# Side-Chain Swaps in a Minibinder Against Rho Family GTPase 2

Target, Rho family GTPase 2: MEGQSGRCKIVVVGDAECGKTALLQVFAKDAYPGSYVPTVFENYTASFEIDKRRIELNMWDTSGSSYYDNVRPLAYPDSDAVLICFDISRPETLDSVLKKWQGETQEFCPNAKVVLVGCKLDMRTDLATLRELSKQRLIPVTHEQGTVLAKQVGAVSYVECSSRSSERSVRDVFHVATVASLGRGHRQLRRTDSRRGLQRSAQLAGRSDRGNGTEGEIHKDRAKSCNLM

Starting binder, the first reference: QRFFSKSSRRRIYRKILSLFRSVARNSSDEEEAEREFRKRFKRLYENDKSFREFFRSNGFPIDFDNDSPSDPFFEFLRKLLRAFYRRAQ

Predicted complex (target, then binder):
Amino acid sequence: MEGQSGRCKIVVVGDAECGKTALLQVFAKDAYPGSYVPTVFENYTASFEIDKRRIELNMWDTSGSSYYDNVRPLAYPDSDAVLICFDISRPETLDSVLKKWQGETQEFCPNAKVVLVGCKLDMRTDLATLRELSKQRLIPVTHEQGTVLAKQVGAVSYVECSSRSSERSVRDVFHVATVASLGRGHRQLRRTDSRRGLQRSAQLAGRSDRGNGTEGEIHKDRAKSCNLM
Amino acid sequence: QRFFSKSSRRRIYRKILSLFRSVARNSSDEEEAEREFRKRFKRLYENDKSFREFFRSNGFPIDFDNDSPSDPFFEFLRKLLRAFYRRAQ
Repeated sequence: MEGQSGRCKIVVVGDAECGKTALLQVFAKDAYPGSYVPTVFENYTASFEIDKRRIELNMWDTSGSSYYDNVRPLAYPDSDAVLICFDISRPETLDSVLKKWQGETQEFCPNAKVVLVGCKLDMRTDLATLRELSKQRLIPVTHEQGTVLAKQVGAVSYVECSSRSSERSVRDVFHVATVASLGRGHRQLRRTDSRRGLQRSAQLAGRSDRGNGTEGEIHKDRAKSCNLM
Repeated sequence: QRFFSKSSRRRIYRKILSLFRSVARNSSDEEEAEREFRKRFKRLYENDKSFREFFRSNGFPIDFDNDSPSDPFFEFLRKLLRAFYRRAQ
């Protein structure tokens, strides 16, 4: 069924090694990378249903290295959303969001919806990580710190994920970004009926054990169909 | 050190993006797109002083005779062109 399809371009930026590529590989390829390989540029695609509407995601992974600062902007045009990623286990990468990534994204794709993403959420409770940061008189980035910075840089949402341990958290990042990119016009489409959009929560939950049964784990078991979600 | 204004950088980016889009529309496969892009990019570099100065002032080496896959500049542009090509299909 054609008339309900849509396309969404998402550009992913952030400091090197903050978890951008792992996020994309888990989401698009169901594969966690075994070792870090510096990203130059990669393009990923995925397709899934939201509110009975099929959305094709085109996801562009960029290098966080300053070497590419003067060419990375070529990736921004026509982006519907930008994921600005940082590493929860490295507080300086959150600082980079304010010092570098906010300005770059505002300059080159001001109309894209911005989502701030805290990667490596599992590291917030990892004892080795906590011990190493403590030697530097630091702690992992807190949820409140991420929330405050997201508001400061004009992100529409703050989301945390663990590519290593929670595939659902990864899926939620792209769900949030896609929903943000569709905006208020999506509700208007639903009013026409003839083009019934995909039921986001219902379809995602119903389709994916990857979605941890989604709300799914909750969905597996309780009140009727709805939250089966 | 030579620095480019925001408007000058945007002009350079627009030229590159226009070239990406043109090559992506008019090439039958990715290899042809890459060859045509390399040729037209070189011509632009040779004929536009501010375009040359942009790359020189940013320390971004341009070696049109280098075919090495590990050249970071051309690896980035090649992969980006492929993404543009695929979206145009």

The structures and effects described here were computed by a prediction model, not measured, and real binding may differ.

Variant 1. Y13F + F60M + F76M changed three aromatic residues of the binder. In the reference, Y13 on helix 1 lay against the target's N70, P73, L74 and F108, and its side chain hydrogen-bonded to the backbone of N70. F60, in a loop, touched Y67 of the target, and F76 on helix 4 covered V40, F41, Y68 and V71. The variant came out behind in the prediction, so the reference stayed as it was. F13 kept all four neighbors but lost the hydrogen bond, M60 moved from Y67 to N70, and M76 gave up F41 while picking up R72. The lost hydrogen bond and the lost aromatic surface may both have contributed, but the three swaps cannot be separated here.

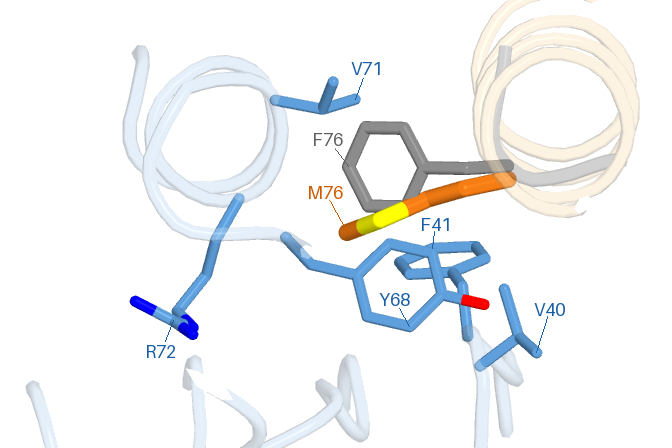
The F76M swap beside target residues V40, F41, Y68, V71 and R72, with the old side chain in gray, the new one in orange and the target in blue. Only one of the repeated predictions is pictured each time, with dashes for its possible hydrogen bonds; the description keeps to bonds found in a majority of the models.

Variant 2. F54L + P72I + E75R was built on the same reference. There, F54 on helix 3 touched the target's N70, while P72 and E75, both on helix 4, touched Y67 and V40. This was a far poorer predicted binder, and none of the swaps was kept. The whole binder shifted on the target. L54 still met N70, now with a hydrogen bond from its own backbone, and I72 turned to V40, but R75 was left with only a faint contact to M229. E75R also reversed a charge, which may have mattered, though the shift prevents blaming any one swap.

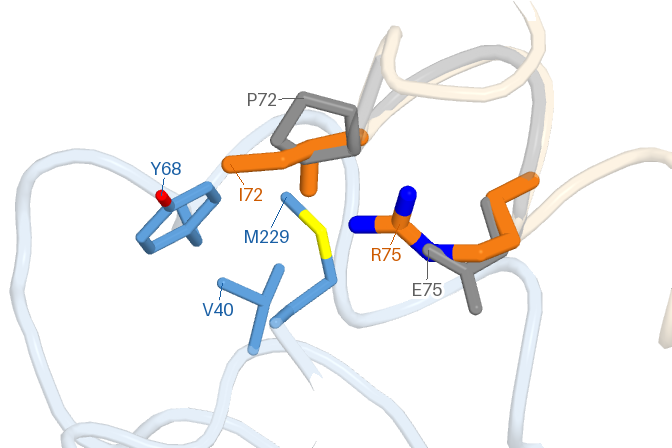
The P72I and E75R swaps near target residues V40, Y68 and M229, with the old binder laid onto the new pose.

Variant 3. I16T + P72A + L80Y touched helix 1 once and helix 4 twice. I16 rested on the target's L74, P72 on Y67, and L80 on a largely greasy patch made of F41, W60, L74 and A75. The variant was predicted to bind much more weakly, and the reference was retained. The pose moved again: T16 held on to L74 and A72 met Y68 and V71, but Y80 kept only a slight contact with W60. A likely factor is that tyrosine, larger and more polar than leucine, suited that patch poorly, although the other two swaps may share the cost.

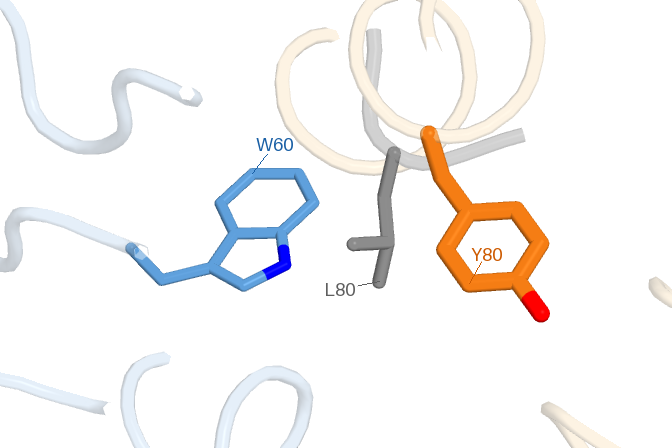
The L80Y swap near target residue W60, with the old binder laid onto the new pose.

Variant 4. R87K was a single swap near the end of helix 4, where the binder's R87 lay along the target's K9. The prediction put the variant level with the reference, which was left unchanged. K87 still lay against the target's K9, and its backbone now hydrogen-bonded to R7. Both side chains are long and positively charged, which probably explains why so little changed.

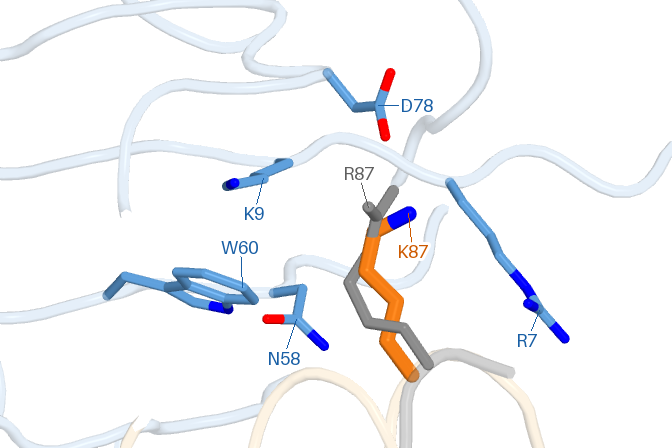
The R87K swap beside target residues R7, K9, N58, W60 and D78.

Variant 5. A83T altered a small residue in helix 4 that sat against the target's F41, N43 and W60. The variant was a poorer predicted binder than the reference, so alanine stayed. T83 kept N43 and W60 but lost F41. Threonine is bulkier than alanine and brings a hydroxyl that found no hydrogen-bonding partner on the target, so size and polarity are both plausible causes.

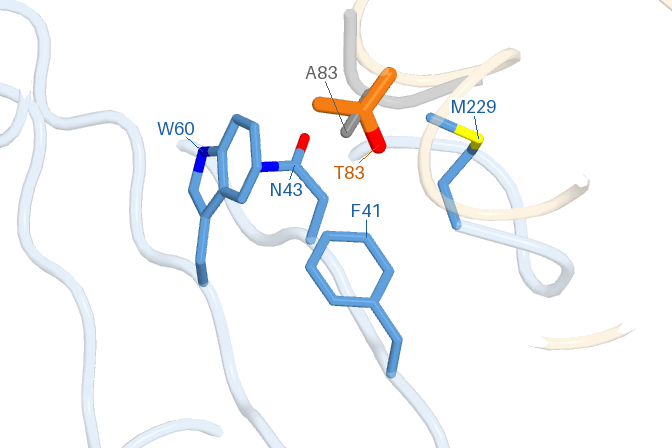
The A83T swap beside target residues F41, N43, W60 and M229.

Variant 6. R9K + R78L + A83I combined one swap on helix 1 with two on helix 4. The binder's R9 formed a salt bridge with the target's E107, R78 had no lasting contact with the target, and A83 sat against F41, N43 and W60. The variant fell far behind in the prediction and was set aside. The binder's K9 now hydrogen-bonded to N70 instead of pairing with E107, L78 remained without a contact, and I83 lost F41. Nearby, L80 let go of A75 and F84 let go of W60, while the side chain of K79 gained a hydrogen bond to the backbone of F41. The bulk of isoleucine may have crowded its neighbors, but this variant alone cannot show that.

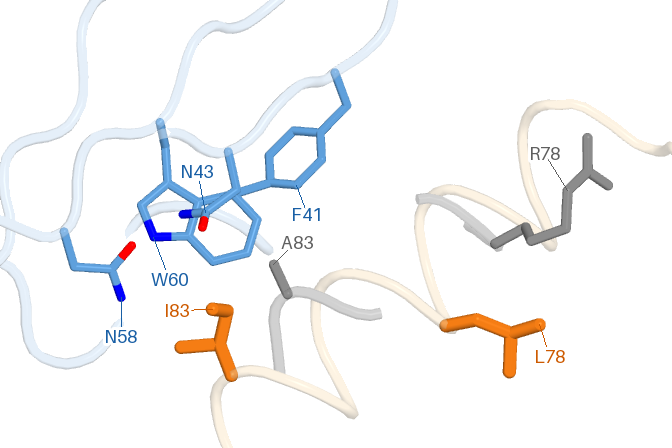
The A83I and R78L swaps near target residues F41, N43, N58 and W60.

Variant 7. L80F returned to the position that covered the target's F41, W60, L74 and A75, this time as the only swap. It was predicted to bind far more weakly than the reference, which kept its leucine. F80 still touched all four of those residues, so the list of contacts does not explain the result. One possibility is that the larger aromatic ring fitted less comfortably in the space leucine had filled.

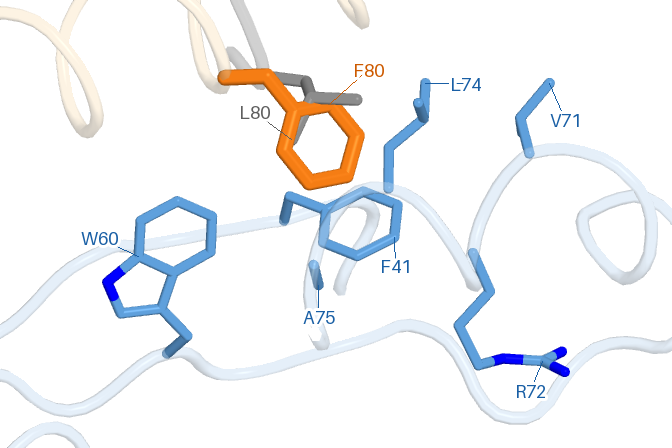
The L80F swap beside target residues F41, W60, V71, R72, L74 and A75.

Variant 8. Y13F + F60L + A83P revisited three positions. Y13 supplied a hydrogen bond to the backbone of N70 as well as contacts with N70, P73, L74 and F108; F60 touched Y67; A83 met F41, N43 and W60. Together the swaps gave a much poorer predicted binder, and the reference did not change. The pose shifted. F13 lost N70 altogether, L60 had no lasting contact, and P83 only grazed N58 and W60. The salt bridge between the binder's R21 and the target's D78 was lost too. Proline fits poorly inside a helix because its backbone cannot donate the usual hydrogen bond, so A83P is a reasonable suspect, but not an isolated one.

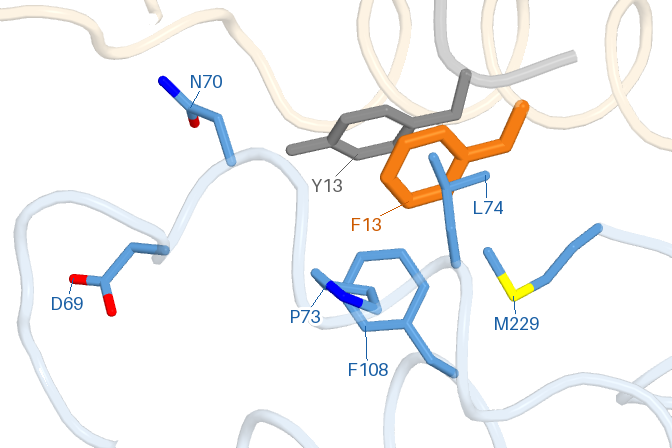
The Y13F swap beside target residues D69, N70, P73, L74, F108 and M229.

Variant 9. F76Y added a hydroxyl to the helix 4 ring that covered the target's V40, F41, Y68 and V71. The variant and the reference were about equal in the prediction, and phenylalanine stayed. Y76 kept all four contacts, and its side chain gained hydrogen bonds to the backbone of V71 and R72. The retained aromatic surface probably accounts for the similar result; the added bonds brought no clear predicted benefit.

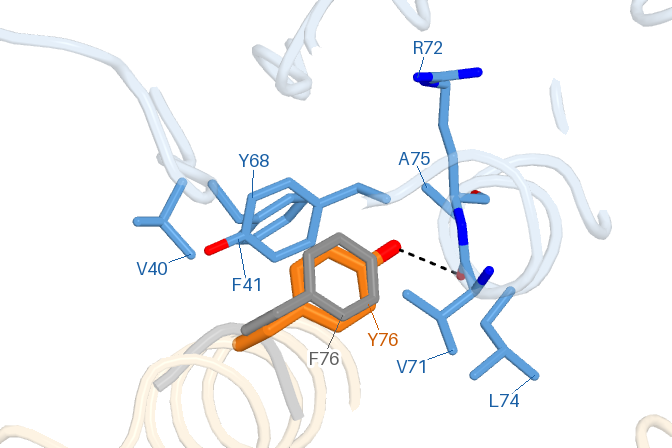
The F76Y swap beside target residues V40, F41, Y68, V71, R72, L74 and A75.

Variant 10. F73R + L77M + F84Y placed three swaps along helix 4. F73 touched the target's V71, L77 made only a glancing contact with L74, and F84 lay against W60. The variant came out ahead in the prediction and became the new reference, with all three swaps carried forward. R73 reached Y67, Y68 and V71 and hydrogen-bonded to Y67; M77 settled against V71 and L74; Y84 kept W60 while its side chain hydrogen-bonded to the backbone of L74. The binder's D71 also gained contact with Y67, though F60 lost it. The added polar contacts may have helped, but the three swaps were not tested apart.

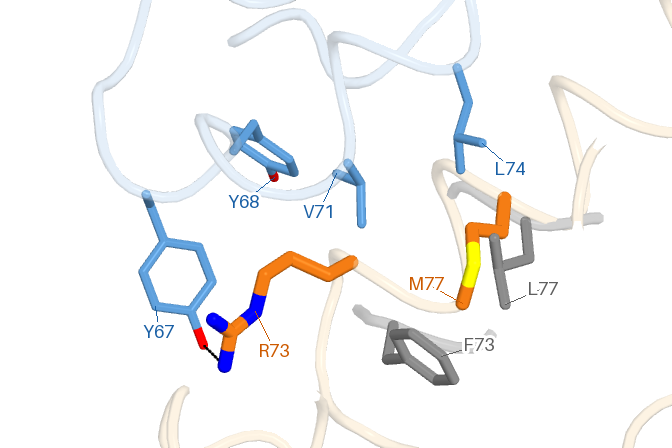
The F73R and L77M swaps near target residues Y67, Y68, V71 and L74, with the old binder laid onto the new pose.

Variant 11. Q89E changed the last residue of the binder, which had no lasting contact with the target. Against the new reference it was neither better nor worse in the prediction, and Q89 remained. E89 came only slightly near the target's R7, while D71 of the binder lost its hydrogen bond and its packing with Y67. The opposite charges of E89 and R7 could attract, but so slight a contact probably counted for little.

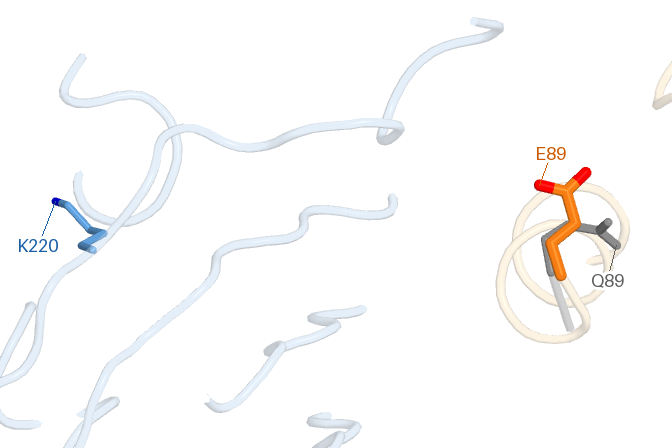
The Q89E swap near target residue K220.

Variant 12. R9K took the helix 1 swap by itself. In the current reference, the binder's R9 made only light contact with the target's E107 and F108. The variant was predicted to bind about as well as the reference, and arginine was kept. The binder's K9 formed a salt bridge with E107, while D71 lost its packing on Y67 and E75 lost V40. Either positive side chain can pair with the negative E107, which fits the lack of a clear difference.

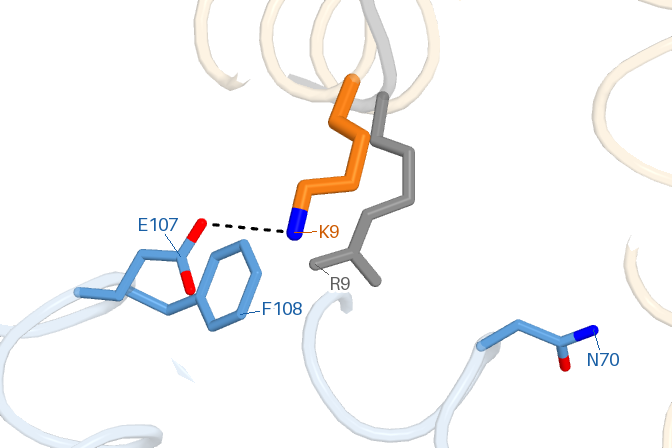
The R9K swap beside target residues N70, E107 and F108.

Variant 13. R87Q removed a positive charge from helix 4. The binder's R87 lay against the target's K9, and its backbone hydrogen-bonded to R7. Again the prediction showed no real difference, and the reference stood. Q87 kept the backbone bond to R7 and exchanged the packing on K9 for a hydrogen bond to D78. One contact may simply have made up for the other, which would suggest that the charge here is not essential.

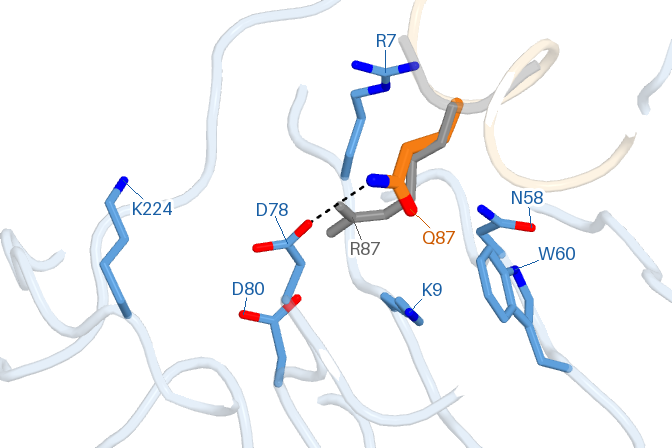
The R87Q swap beside target residues R7, K9, N58, W60, D78, D80 and K224.

Variant 14. I62P changed a loop residue that had no lasting contact with the target. The variant was a better predicted binder than the reference and replaced it, so P62 was carried forward. P62 touched nothing on the target either. Elsewhere, F60 gained N70, R73 exchanged its hydrogen bond with Y67 for one with N70, and E75 lost V40. Proline restricts a backbone, so it may have steadied the loop, but the contacts do not establish this.

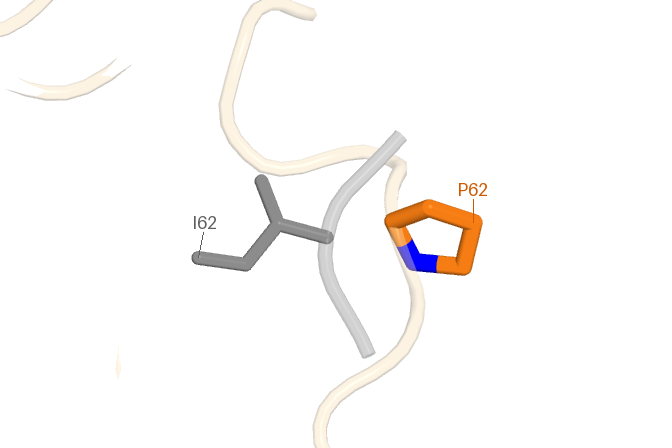
The I62P swap, with the old binder laid onto the new pose and no target residue close enough to be drawn.

Variant 15. R73Q + A83G + R87M changed three helix 4 positions. R73 lay against Y67, Y68 and V71 and hydrogen-bonded to N70; A83 met F41, N43 and W60; the binder's R87 packed on the target's K9, with its backbone bonded to R7. The variant came out behind in the prediction, and the reference was kept. Q73 retained only V71, and G83 made weak contact with its three former neighbors. M87 kept K9 and the backbone bond and added N58 and W60. The shorter, uncharged Q73 and the loss of alanine's methyl group could both have cost contact, but their shares are unknown.

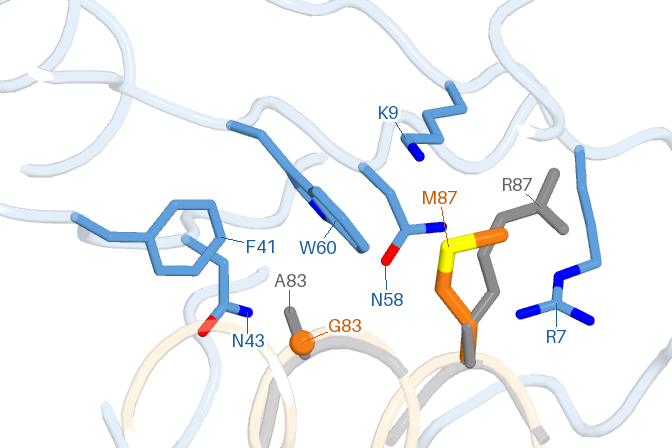
The R87M and A83G swaps near target residues R7, K9, F41, N43, N58 and W60, with the old binder laid onto the new pose.

The best design overall was the reference set by variant 14, which carries F73R, L77M, F84Y and I62P and is predicted to bind more tightly than the starting binder: QRFFSKSSRRRIYRKILSLFRSVARNSSDEEEAEREFRKRFKRLYENDKSFREFFRSNGFPPDFDNDSPSDPRFEFMRKLLRAYYRRAQ

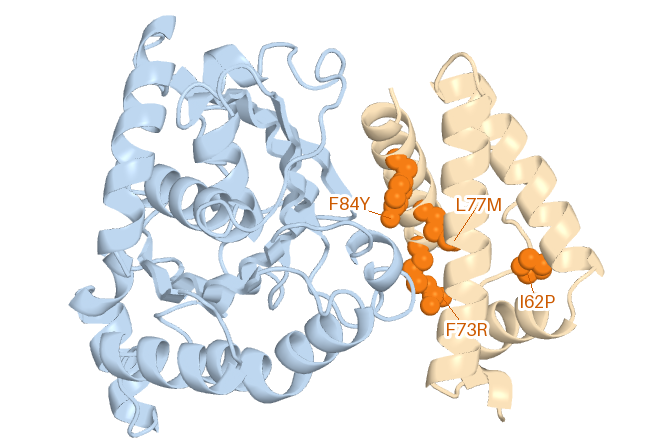
The whole final complex, with the target in pale blue, the binder in pale orange and the side chains that differ from the start shown as orange spheres.

What the predictions favor is a helix 4 with a greasy center and polar contacts around it. Position 80 calls for leucine against the target's F41, W60, L74 and A75: phenylalanine alone was far worse, and tyrosine appeared in a losing combination. Position 83 calls for alanine. Threonine alone was worse, and isoleucine, proline and glycine all appeared in variants that fell behind. Position 76 suits an aromatic ring, with phenylalanine and tyrosine about equal; methionine was tried only in a losing combination.

Around that center, arginine at 73, methionine at 77 and tyrosine at 84 are favored as a group, without proof that each one helps. On helix 1, tyrosine at 13 is the sensible choice for reaching N70, since phenylalanine lost that hydrogen bond in both of its variants, though always alongside other swaps. A positive side chain at 9 suits the target's E107, and lysine did as well as arginine when tested alone.

Positions 87 and 89 appear tolerant of the single swaps tried, so they offer little obvious gain. Proline is favored at loop position 62 but is a risk within helix 4 at position 83. Above all, the predictions advise against enlarging the side chains at 80 and 83, and against judging a swap by its contacts alone: F80 kept every neighbor and still fell far behind, while P62 touched nothing and came out ahead.